The target is an HTH gntR-type domain-containing protein from Leptolinea, possibly just one domain of it.

Target sequence: MVDFRSEEPIYVQIARQIEELVAEGYLVVGDQLPTVREMAAELSINFNTVARAYRLLDESRIISTQRGRGTYIWEKPSEEAGEALKEATLENLLQKMIKEIESRGYSYQEIMKVLQRLQNEKGLEKEDKQETK

Starting nanobody (numbered sequentially, not by an antibody scheme): DVQLVESGGGVVQPGGSLRLSCVASGYTVSSAASGWYRQAPGKEREKVAHISLSGSTEYADSAKGRFTISRDESKNTVYLQMNSLRPEDTAAYYCRAFVLAGMEEYWGQGTLVTVSS

The predicted pose of the binder on its target:
Amino acid sequence: MVDFRSEEPIYVQIARQIEELVAEGYLVVGDQLPTVREMAAELSINFNTVARAYRLLDESRIISTQRGRGTYIWEKPSEEAGEALKEATLENLLQKMIKEIESRGYSYQEIMKVLQRLQNEKGLEKEDKQETK
Amino acid sequence: DVQLVESGGGVVQPGGSLRLSCVASGYTVSSAASGWYRQAPGKEREKVAHISLSGSTEYADSAKGRFTISRDESKNTVYLQMNSLRPEDTAAYYCRAFVLAGMEEYWGQGTLVTVSS
């Protein structure tokens, strides 16, 4: 269900819920999705919002759109195949957290300073290419 | 207006059978994925079976081999045929539908199944 009161973008909600239906088996490979126009009309939202959701799912290889064949489920979600959807979800979570932190009186620059310090700590733990010395 | 109305529950002896019906209105069952869920007293609601948009079925381990989910487009109805019923199948059974156009989820009000001697 799409929640218009949520701070999560509508296109992310659409994409995430379709992915969940595929993961749960309610949608299987080859199942047809409504057209962008049909979905936008049913949700009473902008056509471009639905198009963005479908593009995200296509980039994640969950759906495919072919001229004359419509839009259908192409692959079940995998950790690697779902990178675009994961990135959009992460971005939404971060924006929500940043907004909350700023509402408590911290500046964006303070947030970035702490994030950079934490990144440096993880970089030391990452041990990339340690075999190369 | 979308409605899901379950029926077919009742009291039955162990080993008996019941067929639950979920009559949909406000959408076509062929344009939705559907499932049956149950909730026993004091327990969490659990999925029993589902039928995908294209008609593929999947069952919980507790239902495999005994229950069959199906749909009849001409009657706009989703069924759950329950055979070889056991006392642990006693629960309220709920129909769930996900109508993909509009991204809407619907639940029925439930039908009670009691399996006891």

All structures and effects described here come from computer prediction, not measurement, and real binding may differ.

The first mutant combined R96E, F98G, L100I and G102L in the nanobody's CDR3. Phe98 had rested on the target's Leu21, and Leu100 on its Leu27, Leu33 and Pro34. Arg96 had only grazed target Glu24 and Tyr26, as Gly102 had Met39, Glu42 and Leu43. Predicted affinity decreased sharply, and the starting design remained the incumbent. No reliable binding pose emerged. Losing a hydrophobic ring and putting an acid near Glu24 are both plausible causes, but the substitutions cannot be judged separately.

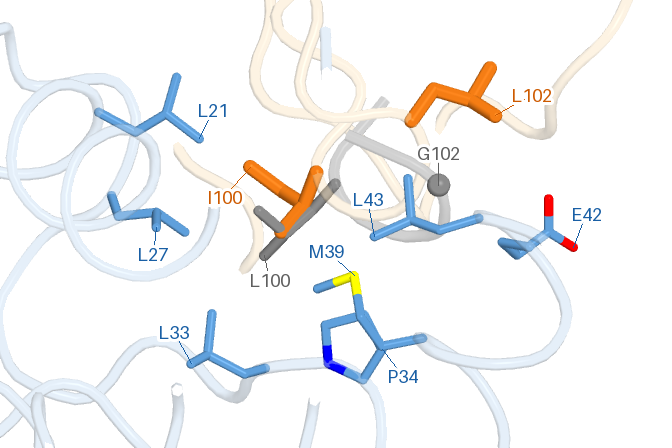
L100I and G102L near target Leu27, Pro34, Met39 and Glu42, with old side chains in gray, new ones in orange and target residues in blue. Dashes in these pictures mark polar contacts in a single prediction; the text follows the consensus of the predictions, so the two can differ.

Next came S31N, at a CDR1 serine with no lasting target contact. Predicted affinity was essentially unchanged, so the incumbent stayed. Asn31 did not engage the target either, which is probably why the swap mattered so little. A hydrogen bond appeared elsewhere, from framework Lys47 to the backbone of target Glu24, without evident benefit.

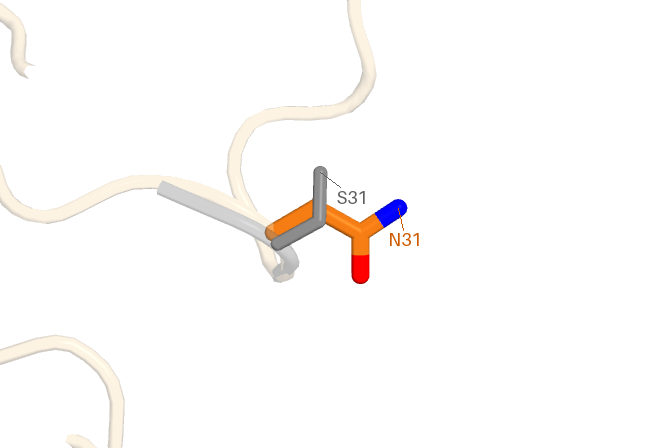
S31N, with no target residue near enough to be drawn.

L100V shortened the CDR3 leucine lying against target Leu27, Leu33 and Pro34. This left predicted affinity about level, and it was not adopted. Valine held on to Pro34 alone, while the Lys47 bond to Glu24 reappeared and the nanobody's Met103 formed a backbone hydrogen bond with target Met1. Either those bonds made up for the lost packing, or the leucine's extra reach was worth little.

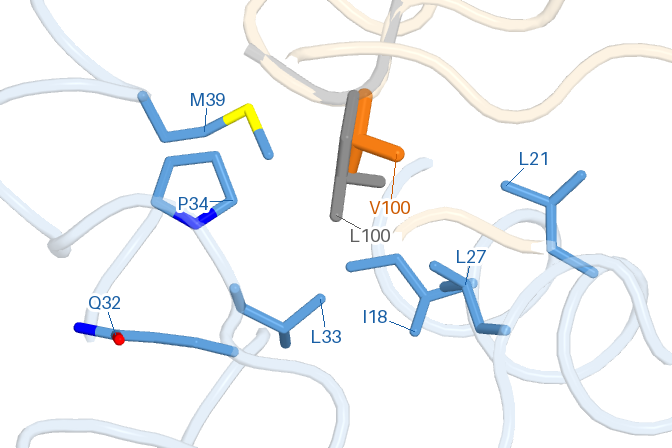
L100V among target Leu27, Leu33 and Pro34.

Another mutant paired S52G and E58R in CDR2 with F98M and L100F in CDR3. Ser52 had sat against target Tyr26 and Glu58 had brushed Glu24 and Gly25, while Phe98 covered Leu21 and Leu100 met Leu27, Leu33 and Pro34. A large decrease in predicted affinity ruled the set out. The complex could not be modelled with confidence, so there were no new contacts to interpret. A ring at 100 may have been too bulky, or a glycine may have loosened CDR2, but neither was tested alone.

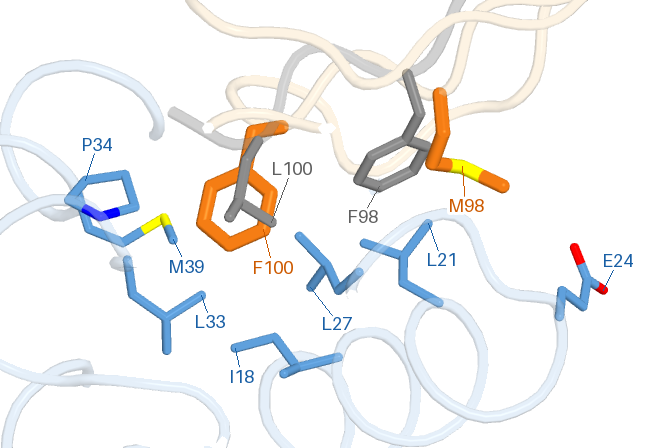
L100F and F98M beside target Leu21, Leu27, Leu33 and Pro34.

S54E replaced a CDR2 serine that hydrogen-bonded to target Asp31. Predicted affinity decreased, and the serine was kept. The glutamate lay against target Val28 and bonded to Asp31 through backbone, and the nanobody's Arg96 picked up a hydrogen bond to Tyr26. The likely trouble was exchanging a hydroxyl, a good partner for a carboxylate, for another negative charge.

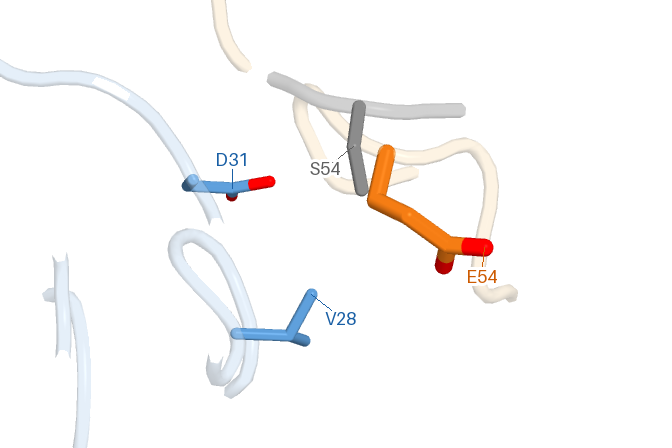
S54E next to target Val28 and Asp31.

In CDR1, S34R put a long, charged side chain where serine had made only glancing contact with target Tyr26. The incumbent held, because predicted affinity went down. Arg34 reached Tyr26 no better. Although Arg96 now leaned on that ring, CDR2 lost both the Ser52 packing and the Leu53 backbone hydrogen bond to Tyr26. Position 34 usually faces into a nanobody's fold, so arginine may have displaced the neighbouring loops.

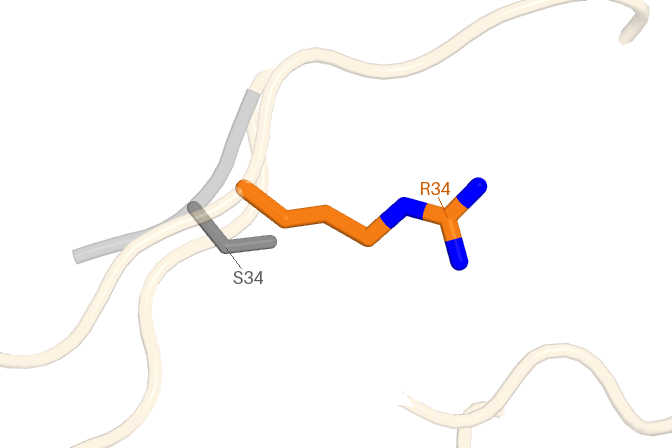
S34R, shown without target residues because none lies close enough.

H50D changed the CDR2 histidine that packed against target Gly25 and Tyr26 and hydrogen-bonded to the Gly25 backbone. The result was a decrease in predicted affinity, and His50 stayed. Aspartate still touched Tyr26 but lost Gly25 entirely, and new packing and hydrogen bonding between Arg96 and Tyr26 did not compensate. Histidine can donate a hydrogen bond to a backbone carbonyl, whereas the shorter, ionized aspartate cannot, which may explain the loss.

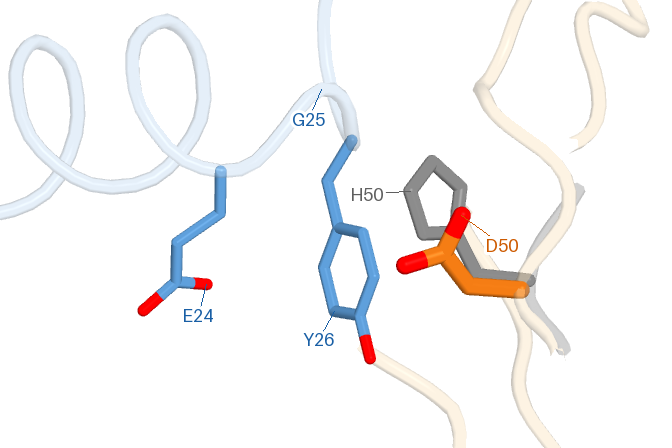
H50D with target Glu24, Gly25 and Tyr26.

S52L enlarged the CDR2 serine nestled against target Tyr26. Predicted affinity fell steeply, and the mutant was dropped. With this one substitution, the prediction no longer settled on a credible pose. Leucine often packs well against aromatic rings, but here it probably lacked room, since the adjoining nanobody backbone came close enough to bond to the target's.

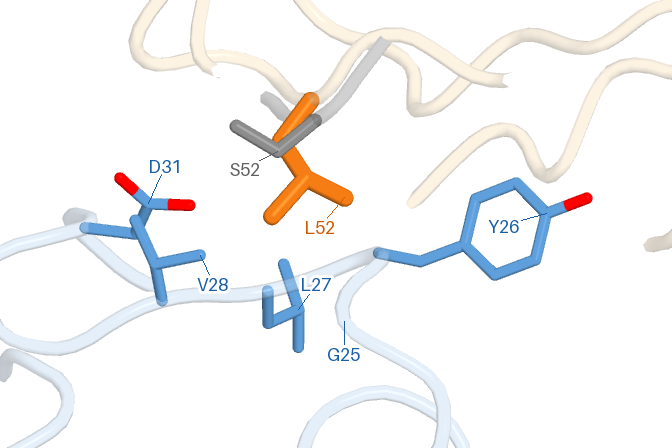
S52L laid onto the earlier design's pose, near target Tyr26, Val28 and Asp31.

The next mutant spanned all the CDRs with A33G, S56V, L100I and M103L. Ala33 had packed against target Tyr26, Ser56 had skimmed Val28, and Leu100 had touched Leu27, Leu33 and Pro34. Met103 had stretched across target Val2, Gln17, Ile18, Met39 and Leu43. Predicted affinity increased, and this became the incumbent.

Gly33 hardly touched Tyr26, but Val56 now packed against Val28. Ile100 retained Leu27 and Pro34, Leu103 settled on Ile14 and Met39, and the unchanged Arg96 formed a salt bridge with target Glu24. The valine-to-valine contact and the salt bridge are reasonable explanations, though no single substitution can take the credit.

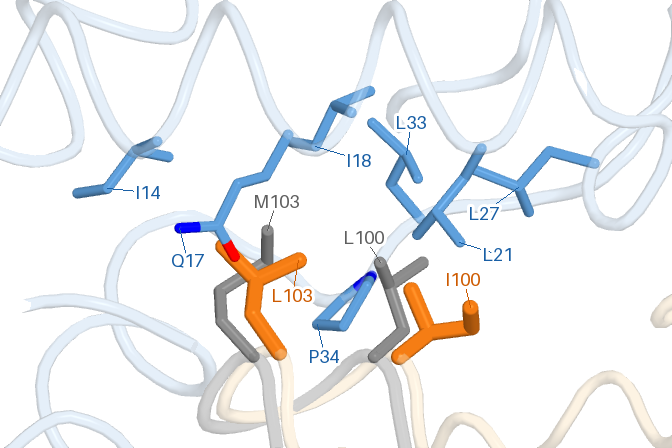
M103L and L100I near target Ile14, Ile18, Leu27 and Pro34.

On that background, L53P altered the CDR2 leucine whose side chain met target Leu27 and Asp31 and whose backbone bonded to that of Tyr26. Down went predicted affinity, so Leu53 was retained. Proline preserved the side-chain contacts, but the backbone bond vanished, along with Ser52's packing on Tyr26. Proline has no amide hydrogen to donate, which suggests that the main chain was an important part of this position's contribution.

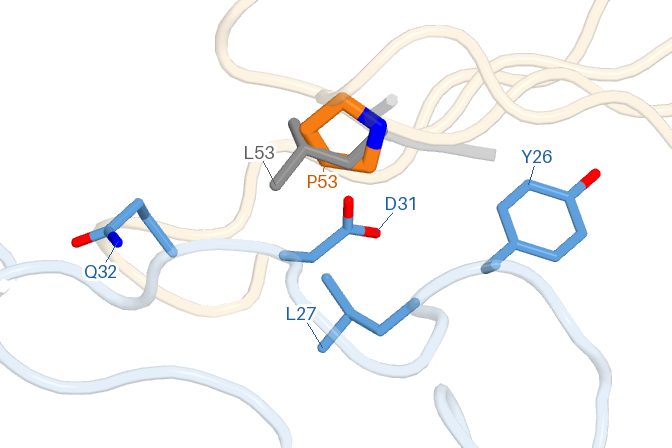
L53P alongside target Tyr26, Leu27 and Asp31.

G102R added a side chain to the CDR3 glycine that hovered near target Met39, Glu42 and Leu43. An increase in predicted affinity made this mutant the incumbent. Arg102 lay along Glu42 and formed a salt bridge with it. Its length and positive charge apparently let it use an acidic residue on the target helix that glycine could not engage.

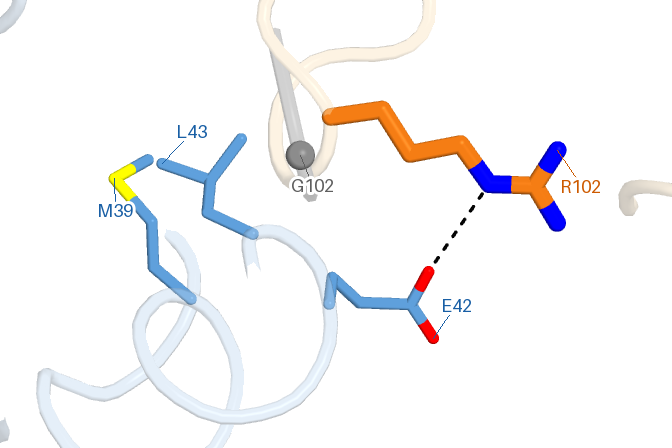
G102R facing target Met39, Glu42 and Leu43.

G35L did away with a CDR1 glycine at the fringe of target Tyr26. Predicted affinity decreased, and the substitution was discarded. Leucine did pack against the ring, but framework Tyr37 lost its hydrogen bond to that same residue. The space left by glycine may have been what allowed Tyr26 to sit in position for that bond.

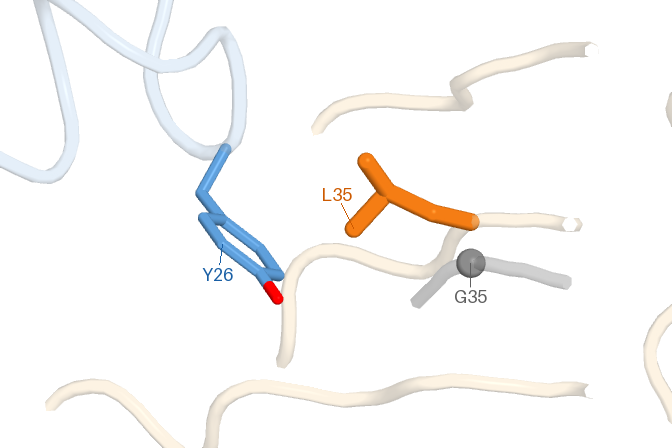
G35L and target Tyr26.

V56S, I100L and L103M, all returns to the starting residues, were then tried together with A101L. In the incumbent, Val56 touched target Val28, Ile100 touched Leu27 and Pro34, and Ala101 touched Pro34 and Glu42. Leu103 contacted Val2, Ile14 and Met39 and shared a backbone hydrogen bond with Met1. The combination decreased predicted affinity and was not carried forward.

All those contacts survived, and there were additions: Leu100 reached target Leu33, Leu101 reached Glu38, and Met103 reached Gln17, Ile18 and Leu43. The contacts therefore do not explain the decrease, and touching more of the target was no guarantee of a better design.

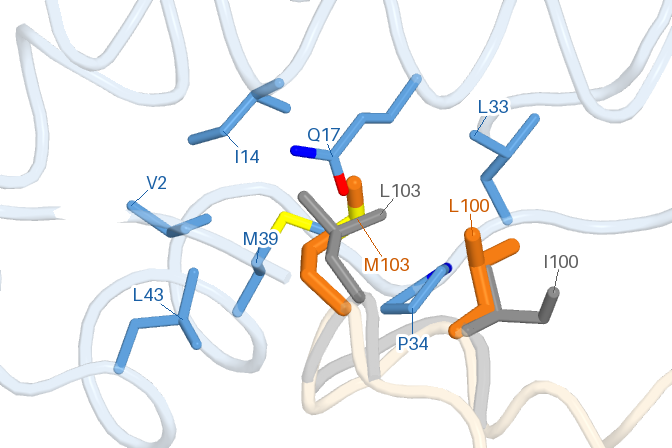
L103M and I100L near target Val2, Ile14, Leu33, Pro34 and Met39.

F98V trimmed the CDR3 phenylalanine that rested on target Leu21. Predicted affinity rose, and the mutant took over as incumbent. Valine kept Leu21 and also packed against Tyr26. Framework Lys47 gained its hydrogen bond to the Glu24 backbone, while Leu53 lost contact with Asp31. A compact, branched side chain probably fitted between Leu21 and Tyr26 more comfortably than a ring did.

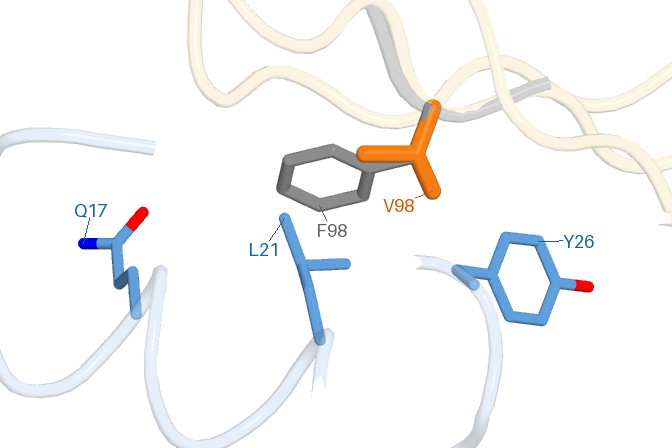
F98V with target Gln17, Leu21 and Tyr26.

R102L exchanged the CDR3 arginine, which packed and paired with target Glu42, for a neutral side chain. Arginine kept its place, as predicted affinity decreased. Leucine still touched Glu42 but could not form the salt bridge. Together with the earlier comparison against glycine, this pointed to charge pairing, more than bulk, as the benefit at 102.

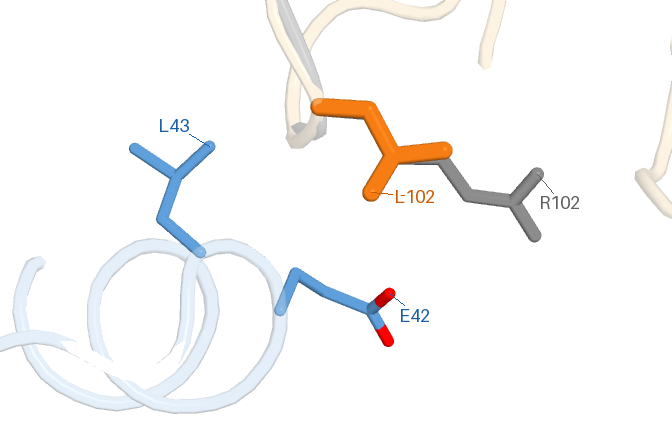
R102L beside target Glu42 and Leu43.

V98Y introduced an aromatic ring where CDR3's valine touched target Leu21 and Tyr26. It brought a decrease in predicted affinity, leaving the incumbent in place. Tyr98 retained Leu21 and hydrogen-bonded to target Gln17, and the nanobody's Leu103 gained contact with Val2, but position 98 no longer packed against Tyr26. Both phenylalanine and tyrosine missed that contact, suggesting that fit here mattered more than an extra hydrogen bond.

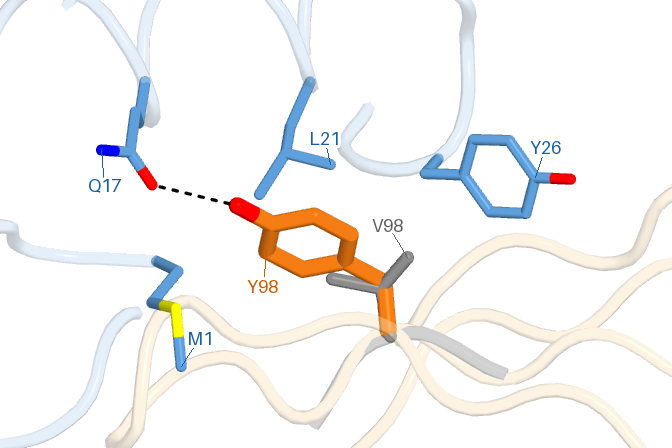
V98Y among target Gln17, Leu21 and Tyr26.

The best design overall carried A33G, S56V, F98V, L100I, G102R and M103L. Its interface was predicted with confidence, and its predicted affinity was far higher than that of the start.

Final nanobody: DVQLVESGGGVVQPGGSLRLSCVASGYTVSSAGSGWYRQAPGKEREKVAHISLSGVTEYADSAKGRFTISRDESKNTVYLQMNSLRPEDTAAYYCRAVVIARLEEYWGQGTLVTVSS

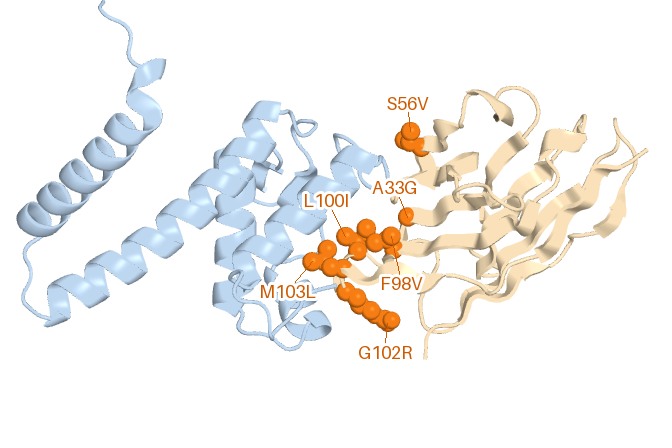
The whole final complex, with the target in pale blue, the nanobody in pale orange and side chains that differ from the start as orange spheres.

The predictions favor a binder that closely surrounds the target's Tyr26 loop without crowding it. On the nanobody, that means Tyr37 hydrogen-bonding to Tyr26, His50 bonding to the Gly25 backbone, and small residues at 35 and 52. Position 53 needs a backbone free to bond with Tyr26, and 54 suits a hydroxyl facing Asp31.

On the target's hydrophobic surface, they favor a compact aliphatic residue at binder position 98, against Leu21 and Tyr26. Val56 against Val28, Ile100 against Leu27 and Pro34, and Leu103 against Ile14 and Met39 also belong to the preferred design, although they were only supported as a group. The target's acids suit positive partners, with Arg102 pairing with Glu42 and Arg96 with Glu24, the former having the direct evidence. The choices to avoid, by these predictions, are bulky residues at binder positions 34, 35 and 52, acids at 50 and 54, proline at 53 and aromatic rings at 98.